# Designing a minibinder for a GNAT acetyltransferase

Target, a GNAT-family acetyltransferase from Bacteroidales: METERILLRYWEESDAEALFKYASDPDVGPRAGWPTHKSVEESREIIRTFFHNETTWAIVLKETGEAIGCIGYYTHETSNIPIGENDCEVGYWVGKPYWNKGICTEALKLMLDYCIQVKHFENIWADHFIGNPASGRVMEKCGFADTGMLNKCSQLVDGDKDMVKVFKYKG

Starting binder, 65 residues: MSDREIKRIAKRLIRRLEREPPNPDALSIVSRLSEVVKSSDDPELQRALAALKKRYFRYAAGLNQ

The predicted pose of the binder on its target:
């Protein structure tokens, strides 16, 4: 799956240095309920253990070949939203230098096409932490609508920012 | 160490981790558990490990935003 500037592919352990570069930034993970990575070796273990699956993809910048973010989906069994058996919940992030460049929008459109045309999911959901409204704008650009529903999603985000706004794909 | 002993130890450790709040230092323990039991055909053990990996995925830079 690709555009002119990005490619979606499965993660490889050789991506560990790139993952650490972006996931060690304190502005990226903590606002979304995951802690910064502390070393390249930690990032490599995370790829090996948590990212080697059929639902988790690297966002790769074609110009450099570097993994710059993560995109994929949860199924009924793994989603934190009570979704149907043939539904998914999509999610994503990119490294801070690549914010506000349309990359999340491009990646999300590719993942939506995959979820519809290849996986044939009946409904596609997404959420974002209340403290990250930029993600809601990306979702709306891609055809998601705010459902008005809130859900509790994280043990590492304090206060009212541990809630997510739930979006549903409308087309 | 026998496969039965490894399974017993892994089940005990999974139960301990399920009782405690998730913490980042346990990510490497979950990674090692995954490697140690990846060839096991015990479906209860594989389900418990998968649930634990799901719980910890959100700390691992998963698909949250």
């Amino acid at each position: 799956m690709e555009t002119e500037r990005i490619l979606l592919r499965y993660w490889e352990e050789s991506d560990a240095e790139a993952l650490f570069k972006y996931a060690s930034d304190p502005d990226v993970g903590p606002r979304a309920g995951w802690p910064t990575h502390k070393s390249v070796e930690e990032s490599r273990e995370i790829i090996r253990t948590f990212f080697h699956n059929e639902t988790t993809w690297a966002i790769v910048l074609k110009e450099t070949g570097e993994a710059i973010g993560c995109i994929g989906y949860y199924t009924h069994e793994t989603s934190n939203i009570p979704i149907g058996e043939n539904d998914c919940e999509v999610g994503y992030w990119v490294g801070k230098p690549y914010w506000n460049k349309g990359i999340c929008t491009e990646a999300l459109k590719l993942m939506l096409d995959y979820c519809i045309q290849v996986k044939h999911f009946e409904n596609i959901w997404a959420d974002h932490f209340i403290g990250n409204p930029a993600s809601g704008r990306v979702m709306e650009k891609c055809g998601f609508a705010d459902t008005g529903m809130l859900n509790k999603c994280s043990q590492l985000v304090d206060g009212d920012k541990d809630m997510v706004k739930v979006f549903k794909y409308k087309g | 160490m026998s496969d039965r002993e490894i399974k017993r130890i892994a089940k005990r450790l999974i139960r301990r981790l399920e009782r405690e709040p998730p913490n980042p230092d346990a990510l490497s323990i979950v990674s090692r558990l995954s490697e140690v039991v990846k060839s096991s055909d015990d479906p209860e053990l594989q389900r418990a490990l998968a649930a634990l990996k799901k719980r910890y995925f959100r700390y691992a830079a998963g698909l949250n935003q």

The binder's second and third helices meet a target helix bearing Ile46, Thr49 and Phe50. Its C-terminal tail, residues 60–65, lies against target strands carrying Tyr74, Tyr92 and Trp93.

All structures and binding effects here are computed, not measured. Each mutant is compared with the parent, the best design so far, and replaces it only if predicted binding improves. Substitutions are always in the binder.

## The tail and adjoining helices

Q: What happens with isoleucine in place of Pro24, leucine in place of Ala60, methionine in place of Ala61 and histidine in place of Gln65?

A: Predicted binding is reduced. Ile24 and Leu60 add contacts, but Met61 gives up a backbone hydrogen bond to target Trp93, and His65 loses the bonds to target Tyr92, Asp127 and Phe129. Extra packing may not compensate for a loosened tail.

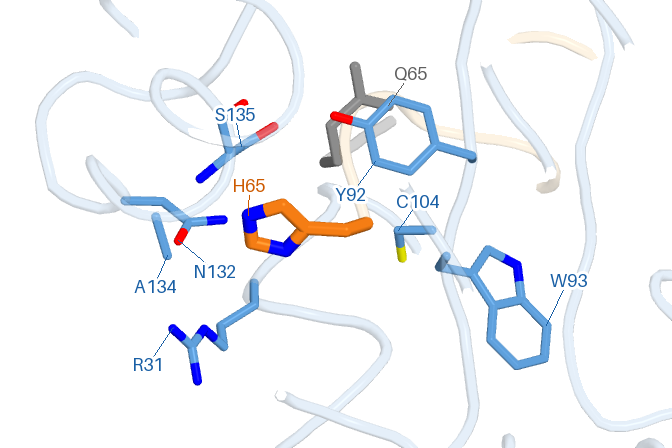
Histidine in place of Gln65 near target Tyr92 and Ser135, with the old side chain gray, the new orange and the target blue. These views use one predicted model apiece and draw its polar contacts as dashes; only those that persist from model to model count as bonds in the text.

Q: What about leucine in place of Lys54, alanine in place of Leu63, glutamine in place of Asn64 and leucine in place of Gln65?

A: Computed binding goes down. Ala63 retains little of leucine's packing across target Cys70 to Tyr74, and Leu65 cannot form side-chain hydrogen bonds. Either could contribute.

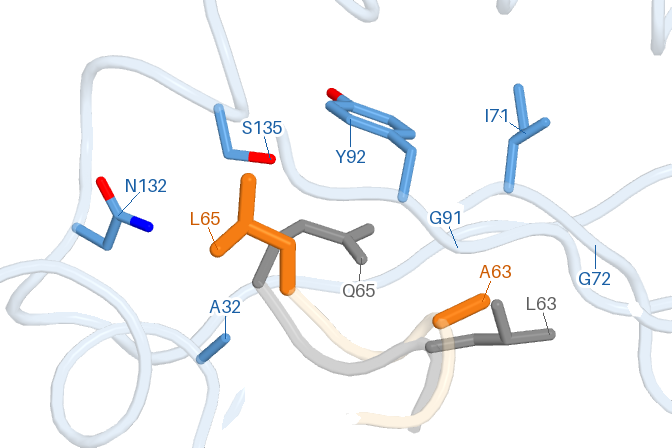
Leu65 and Ala63 replacements near target Ile71, Gly91 and Tyr92.

Q: How does the binder fare with alanine in place of Val30, lysine in place of Ser31, valine in place of Ala60 and methionine in place of Asn64?

A: The result is a predicted loss, although Lys31 forms salt bridges with target Glu42 and Glu45. Ala30 no longer reaches target Phe50, and Met64 drops the hydrogen bond to target Ala32.

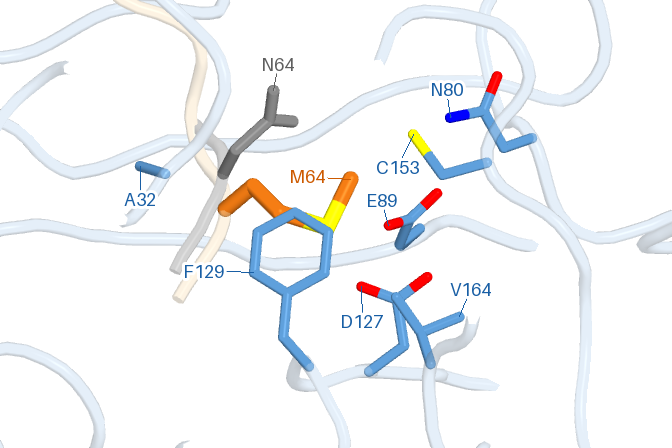
Methionine in place of Asn64 near target Ala32, Asp127 and Phe129.

## Helix 2 and the base of the tail

Q: What does glutamine in place of Glu35 do?

A: Predicted binding is essentially unchanged. Both side chains only graze target Arg48, so the charge probably matters little here.

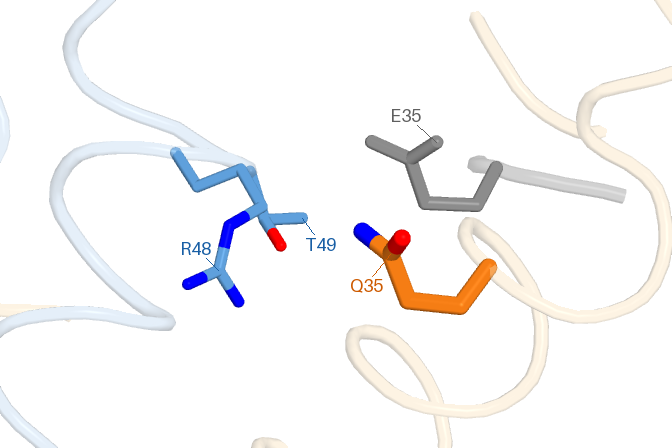
Glutamine in place of Glu35 beside target Arg48 and Thr49.

Q: What follows from histidine in place of Ser28, asparagine in place of Ser31, serine in place of Lys53 and isoleucine in place of Ala60?

A: Computed binding falls sharply, and no reliable complex emerges. In the parent, Lys53 and Ala60 both touch target Phe50. Shortening one and enlarging the other may spoil that fit.

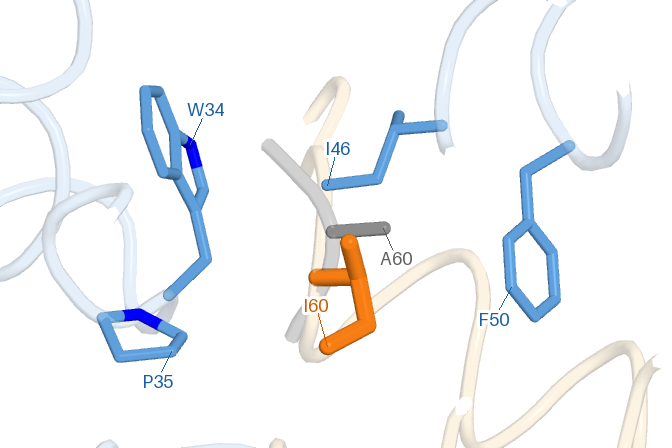
Isoleucine in place of Ala60 near target Ile46 and Phe50.

## The tail and helix 3

Q: What is the effect of tyrosine in place of Leu63?

A: Computed binding holds about level. The ring preserves leucine's packing, and Tyr63 hydrogen-bonds to target Thr55 and Thr56. However, the backbone bond to target Tyr74 and Gln65's bond to target Asp127 disappear, perhaps cancelling the benefit.

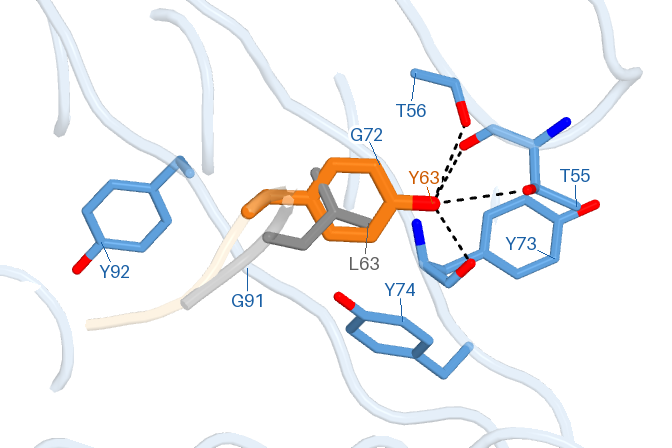
Tyrosine in place of Leu63 among target Thr55, Thr56 and Tyr74.

Q: What about tyrosine in place of Glu35, isoleucine in place of Lys54, glutamate in place of Arg58 and lysine in place of Gln65?

A: Predicted binding drops. Lys65 gains salt bridges with target Glu89 and Asp127 but leaves target Tyr92. Glu58 loses contact with target Asn80, and its negative charge may suit this acidic neighbourhood poorly.

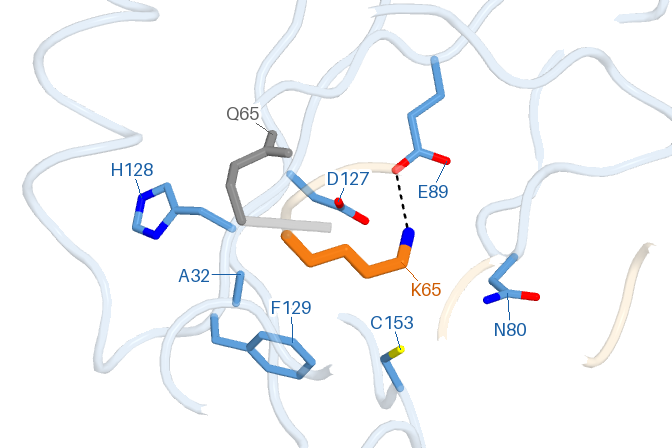
Lysine in place of Gln65 near target Glu89 and Asp127.

Q: What comes of leucine in place of Lys54, lysine in place of Tyr56, aspartate in place of Asn64 and glutamate in place of Gln65?

A: There is a large predicted loss, with the binder's placement uncertain. Possible causes include removing the ring that meets target Phe50 and bringing acidic groups toward target Asp127.

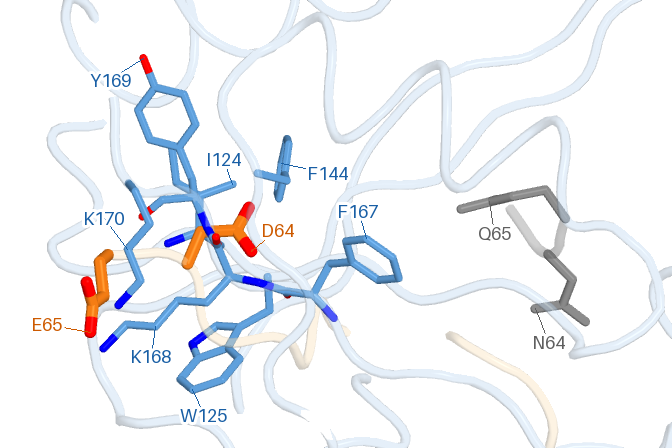
Asp64 and Glu65 replacements, overlaid on the parent's pose, with target Trp125, Phe167 and Tyr169 drawn.

Q: What happens with glutamine in place of Lys53, glycine in place of Ala61, serine in place of Asn64 and asparagine in place of Gln65?

A: Predicted binding stays about the same. Some contacts go, but Gly61 still hydrogen-bonds to target Trp93, and Asn65 reproduces glutamine's bonds to target Tyr92, Asp127 and Phe129. The shorter amide appears sufficient.

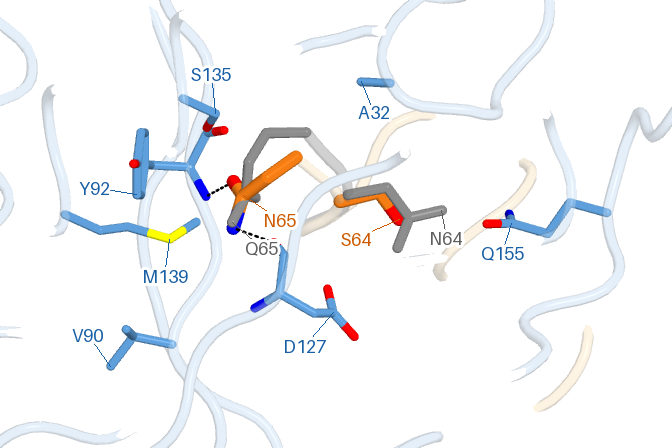
Asn65 and Ser64 replacements near target Ala32, Tyr92 and Asp127.

Q: And glutamine in place of Lys54 with histidine in place of Gln65?

A: There is no clear predicted change. Gln54 still rests on target Thr78. His65 trades glutamine's hydrogen bonds for new ones to the target Asp127 and Gln155 side chains, suggesting the tail's tip has alternative footholds.

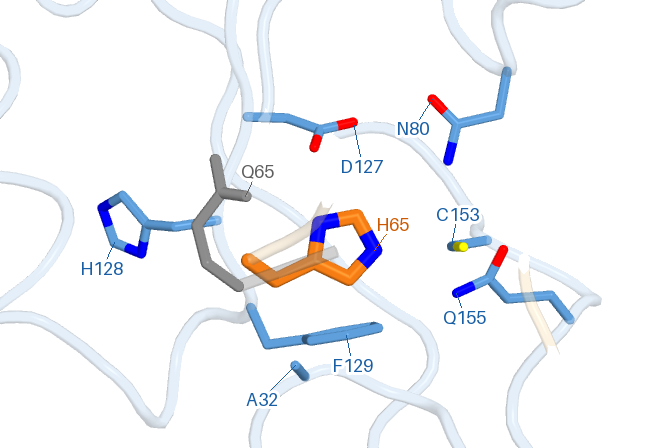
Histidine in place of Gln65 near target Asp127 and Gln155.

Q: How do valine in place of Lys53, tyrosine in place of Lys54, phenylalanine in place of Asn64 and tyrosine in place of Gln65 fare?

A: Computed binding goes down. Val53 loses target Thr49, and Phe64 lacks the hydrogen bond to target Ala32. Both new tail rings pack extensively, however, so contacts give no clear explanation.

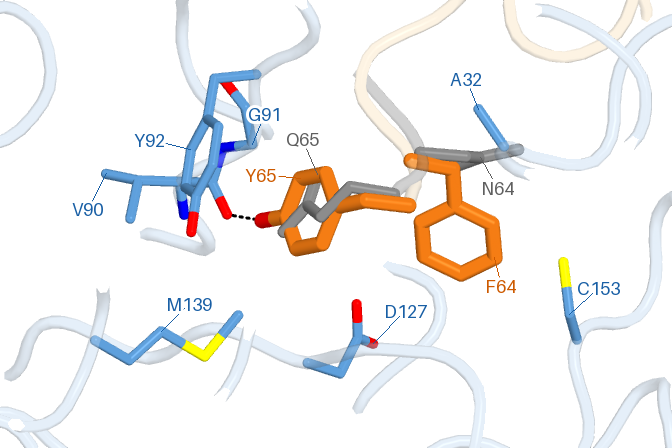
Tyr65 and Phe64 replacements near target Ala32, Tyr92 and Met139.

Q: What about phenylalanine in place of Lys54 and isoleucine in place of Leu63?

A: Predicted binding is about unchanged. Phe54 still touches target Thr78. Ile63 loses the backbone bond to target Tyr74 but covers the same surface as leucine, as suits a similar hydrophobic side chain.

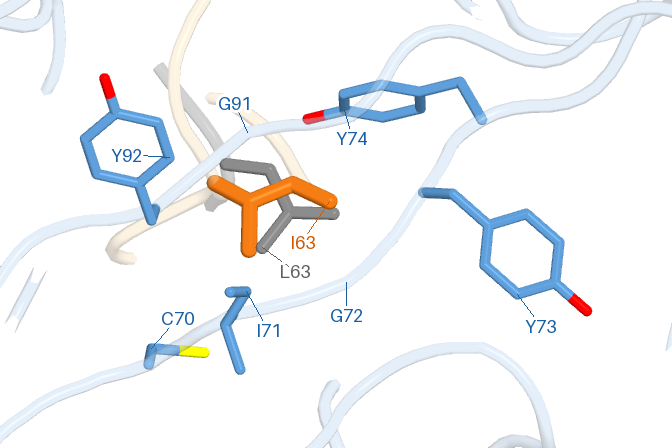
Isoleucine in place of Leu63 against target Cys70 to Tyr74.

Q: What results from serine in place of Lys54, threonine in place of Tyr56, alanine in place of Tyr59 and lysine in place of Gln65?

A: Predicted binding is greatly reduced, leaving no dependable pose to inspect. The parent's tyrosines rest on target Phe50 and Leu156, so removing both rings plausibly undermines helix 3.

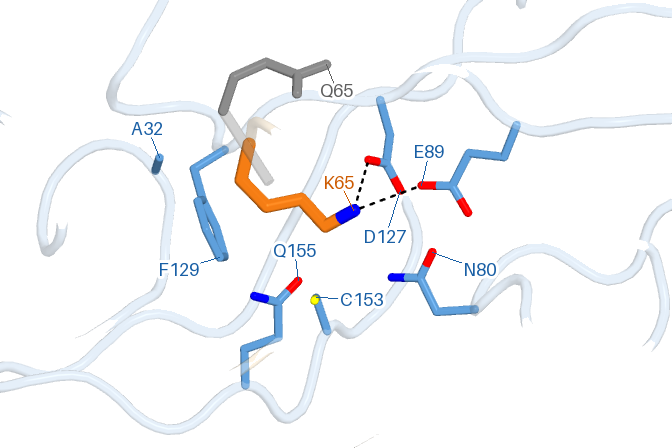
Lysine in place of Gln65 with target Glu89, Asp127 and Phe129.

## Helix 2, helix 3 and the tail

Q: What does isoleucine in place of Leu27 do?

A: Computed binding goes up, and this mutant becomes the parent. Residue 27, in helix 2, shifts from target Phe50 to target Pro35 and Ile46. Branching nearer the backbone may fit this hydrophobic patch better.

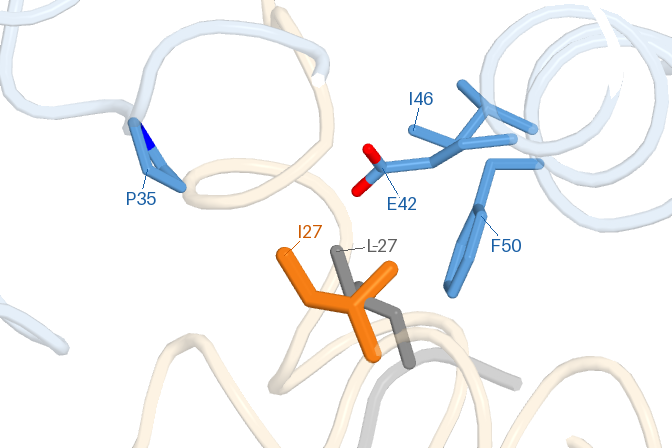
Isoleucine in place of Leu27 among target Pro35, Ile46 and Phe50.

Q: What follows from isoleucine in place of Ser31, leucine in place of Phe57, proline in place of Leu63 and asparagine in place of Gln65?

A: Predicted binding is improved, and all four carry forward. Ile31 extends its contacts to target Phe50, while Leu57 keeps most of phenylalanine's. Pro63 stays on the target strands and may stiffen the tail. Asn65 adds hydrogen bonds to target Ser135 and Asn132. No substitution can be credited alone.

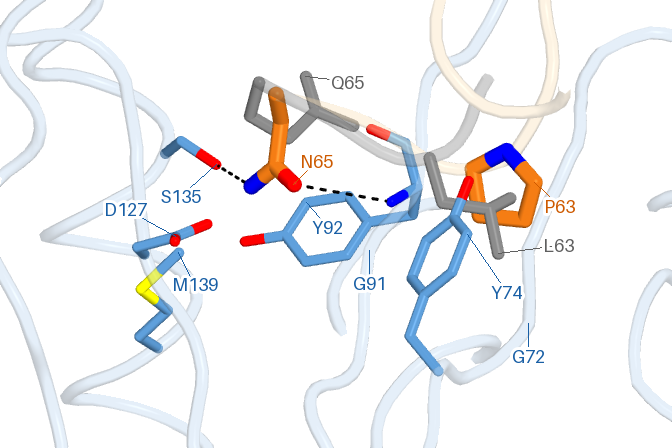
Asn65 and Pro63 replacements near target Tyr74, Tyr92 and Ser135.

Q: What about arginine in place of Pro24 and serine in place of Asn64?

A: A predicted gain makes this the parent. Arg24 leaves target Pro35 for a salt bridge with target Asp158 and a hydrogen bond to the target Leu156 backbone. Ser64 exchanges the bond to target Ala32 for bonds to target Trp34 and Tyr92. Either or both may help.

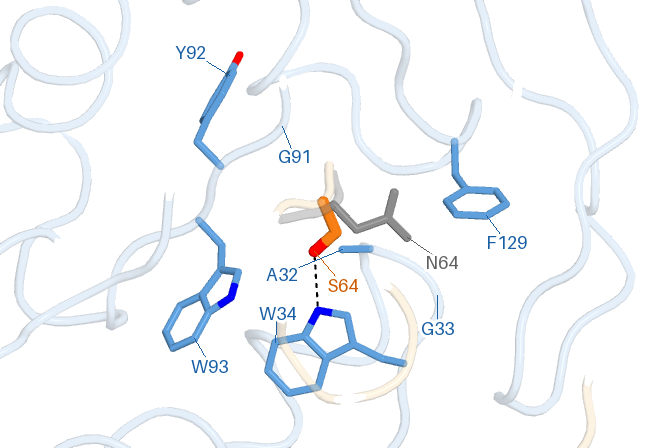
Serine in place of Asn64 near target Trp34 and Tyr92.

Q: What is the effect of glycine in place of Ala61?

A: Computed binding barely moves. Packing against target Trp34, His37 and Trp93 goes, but the backbone bond to Trp93 remains, suggesting the methyl group is dispensable.

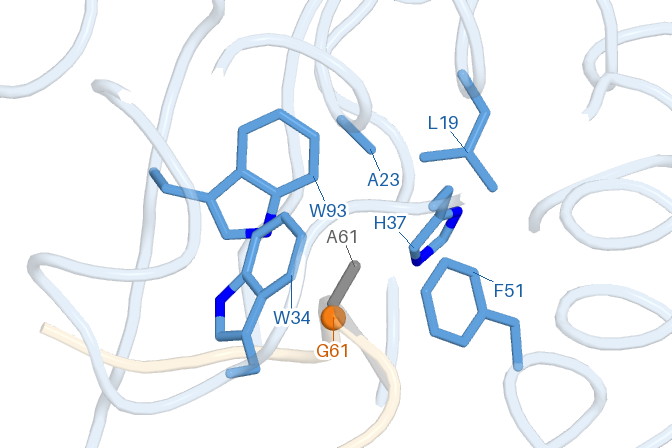
Glycine in place of Ala61 near target Trp34, His37 and Trp93.

Q: What happens with asparagine in place of Arg58, valine in place of Tyr59, tryptophan in place of Ser64 and methionine in place of Asn65?

A: The predicted loss is large. Asn58 lacks arginine's salt bridge to target Glu89 and its bonds to target Tyr74, Thr78 and Asn80. Val59 loses target Ser154 and Leu156, and residues 64 and 65 both leave target Tyr92. These losses probably compound.

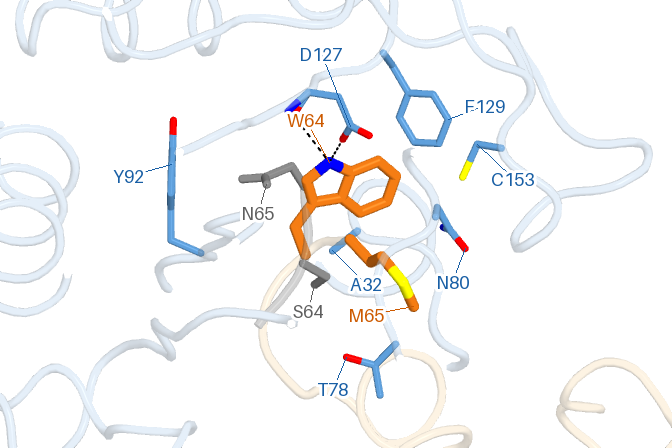
Met65 and Trp64 replacements near target Asn80, Tyr92 and Phe129, with the parent overlaid on the new pose.

## The whole interface

The best design is the parent carrying Arg24 and Ser64, with a confidently modelled interface and far better predicted binding than the start: MSDREIKRIAKRLIRRLEREPPNRDAISIVIRLSEVVKSSDDPELQRALAALKKRYLRYAAGPSN

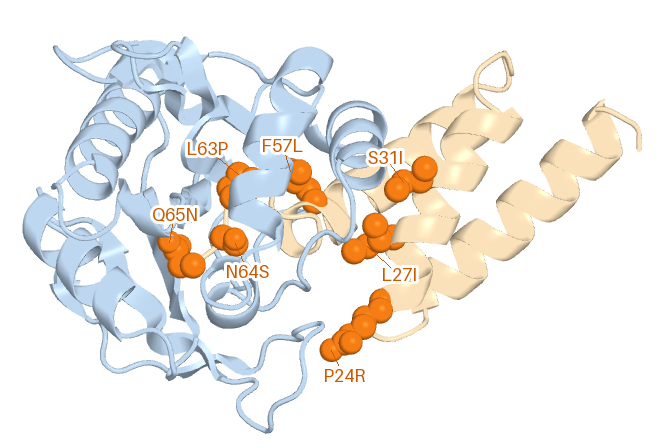
The final complex, with the target pale blue, the binder pale orange and side chains that differ from the start as orange spheres.

The predictions favor hydrophobic coverage of target Phe50 and its neighbours by binder Ile27, Val30, Ile31, Tyr56, Leu57 and a small Ala60. Binder Arg24 and Arg58 complement target Asp158 and Glu89, while Tyr59 rests on target Leu156.

In the binder's tail, they favor alanine or glycine at 61, proline or a larger hydrophobic residue at 63, and compact polar residues at 64 and 65, with backbone hydrogen bonds to target Tyr74, Tyr92 and Trp93. Binder position 54 is tolerant.

The predictions argue against enlarging binder residues 60 or 64, charging the tail's tip, or replacing Tyr56, Arg58 or Tyr59, although each warning rests on mutants with several substitutions.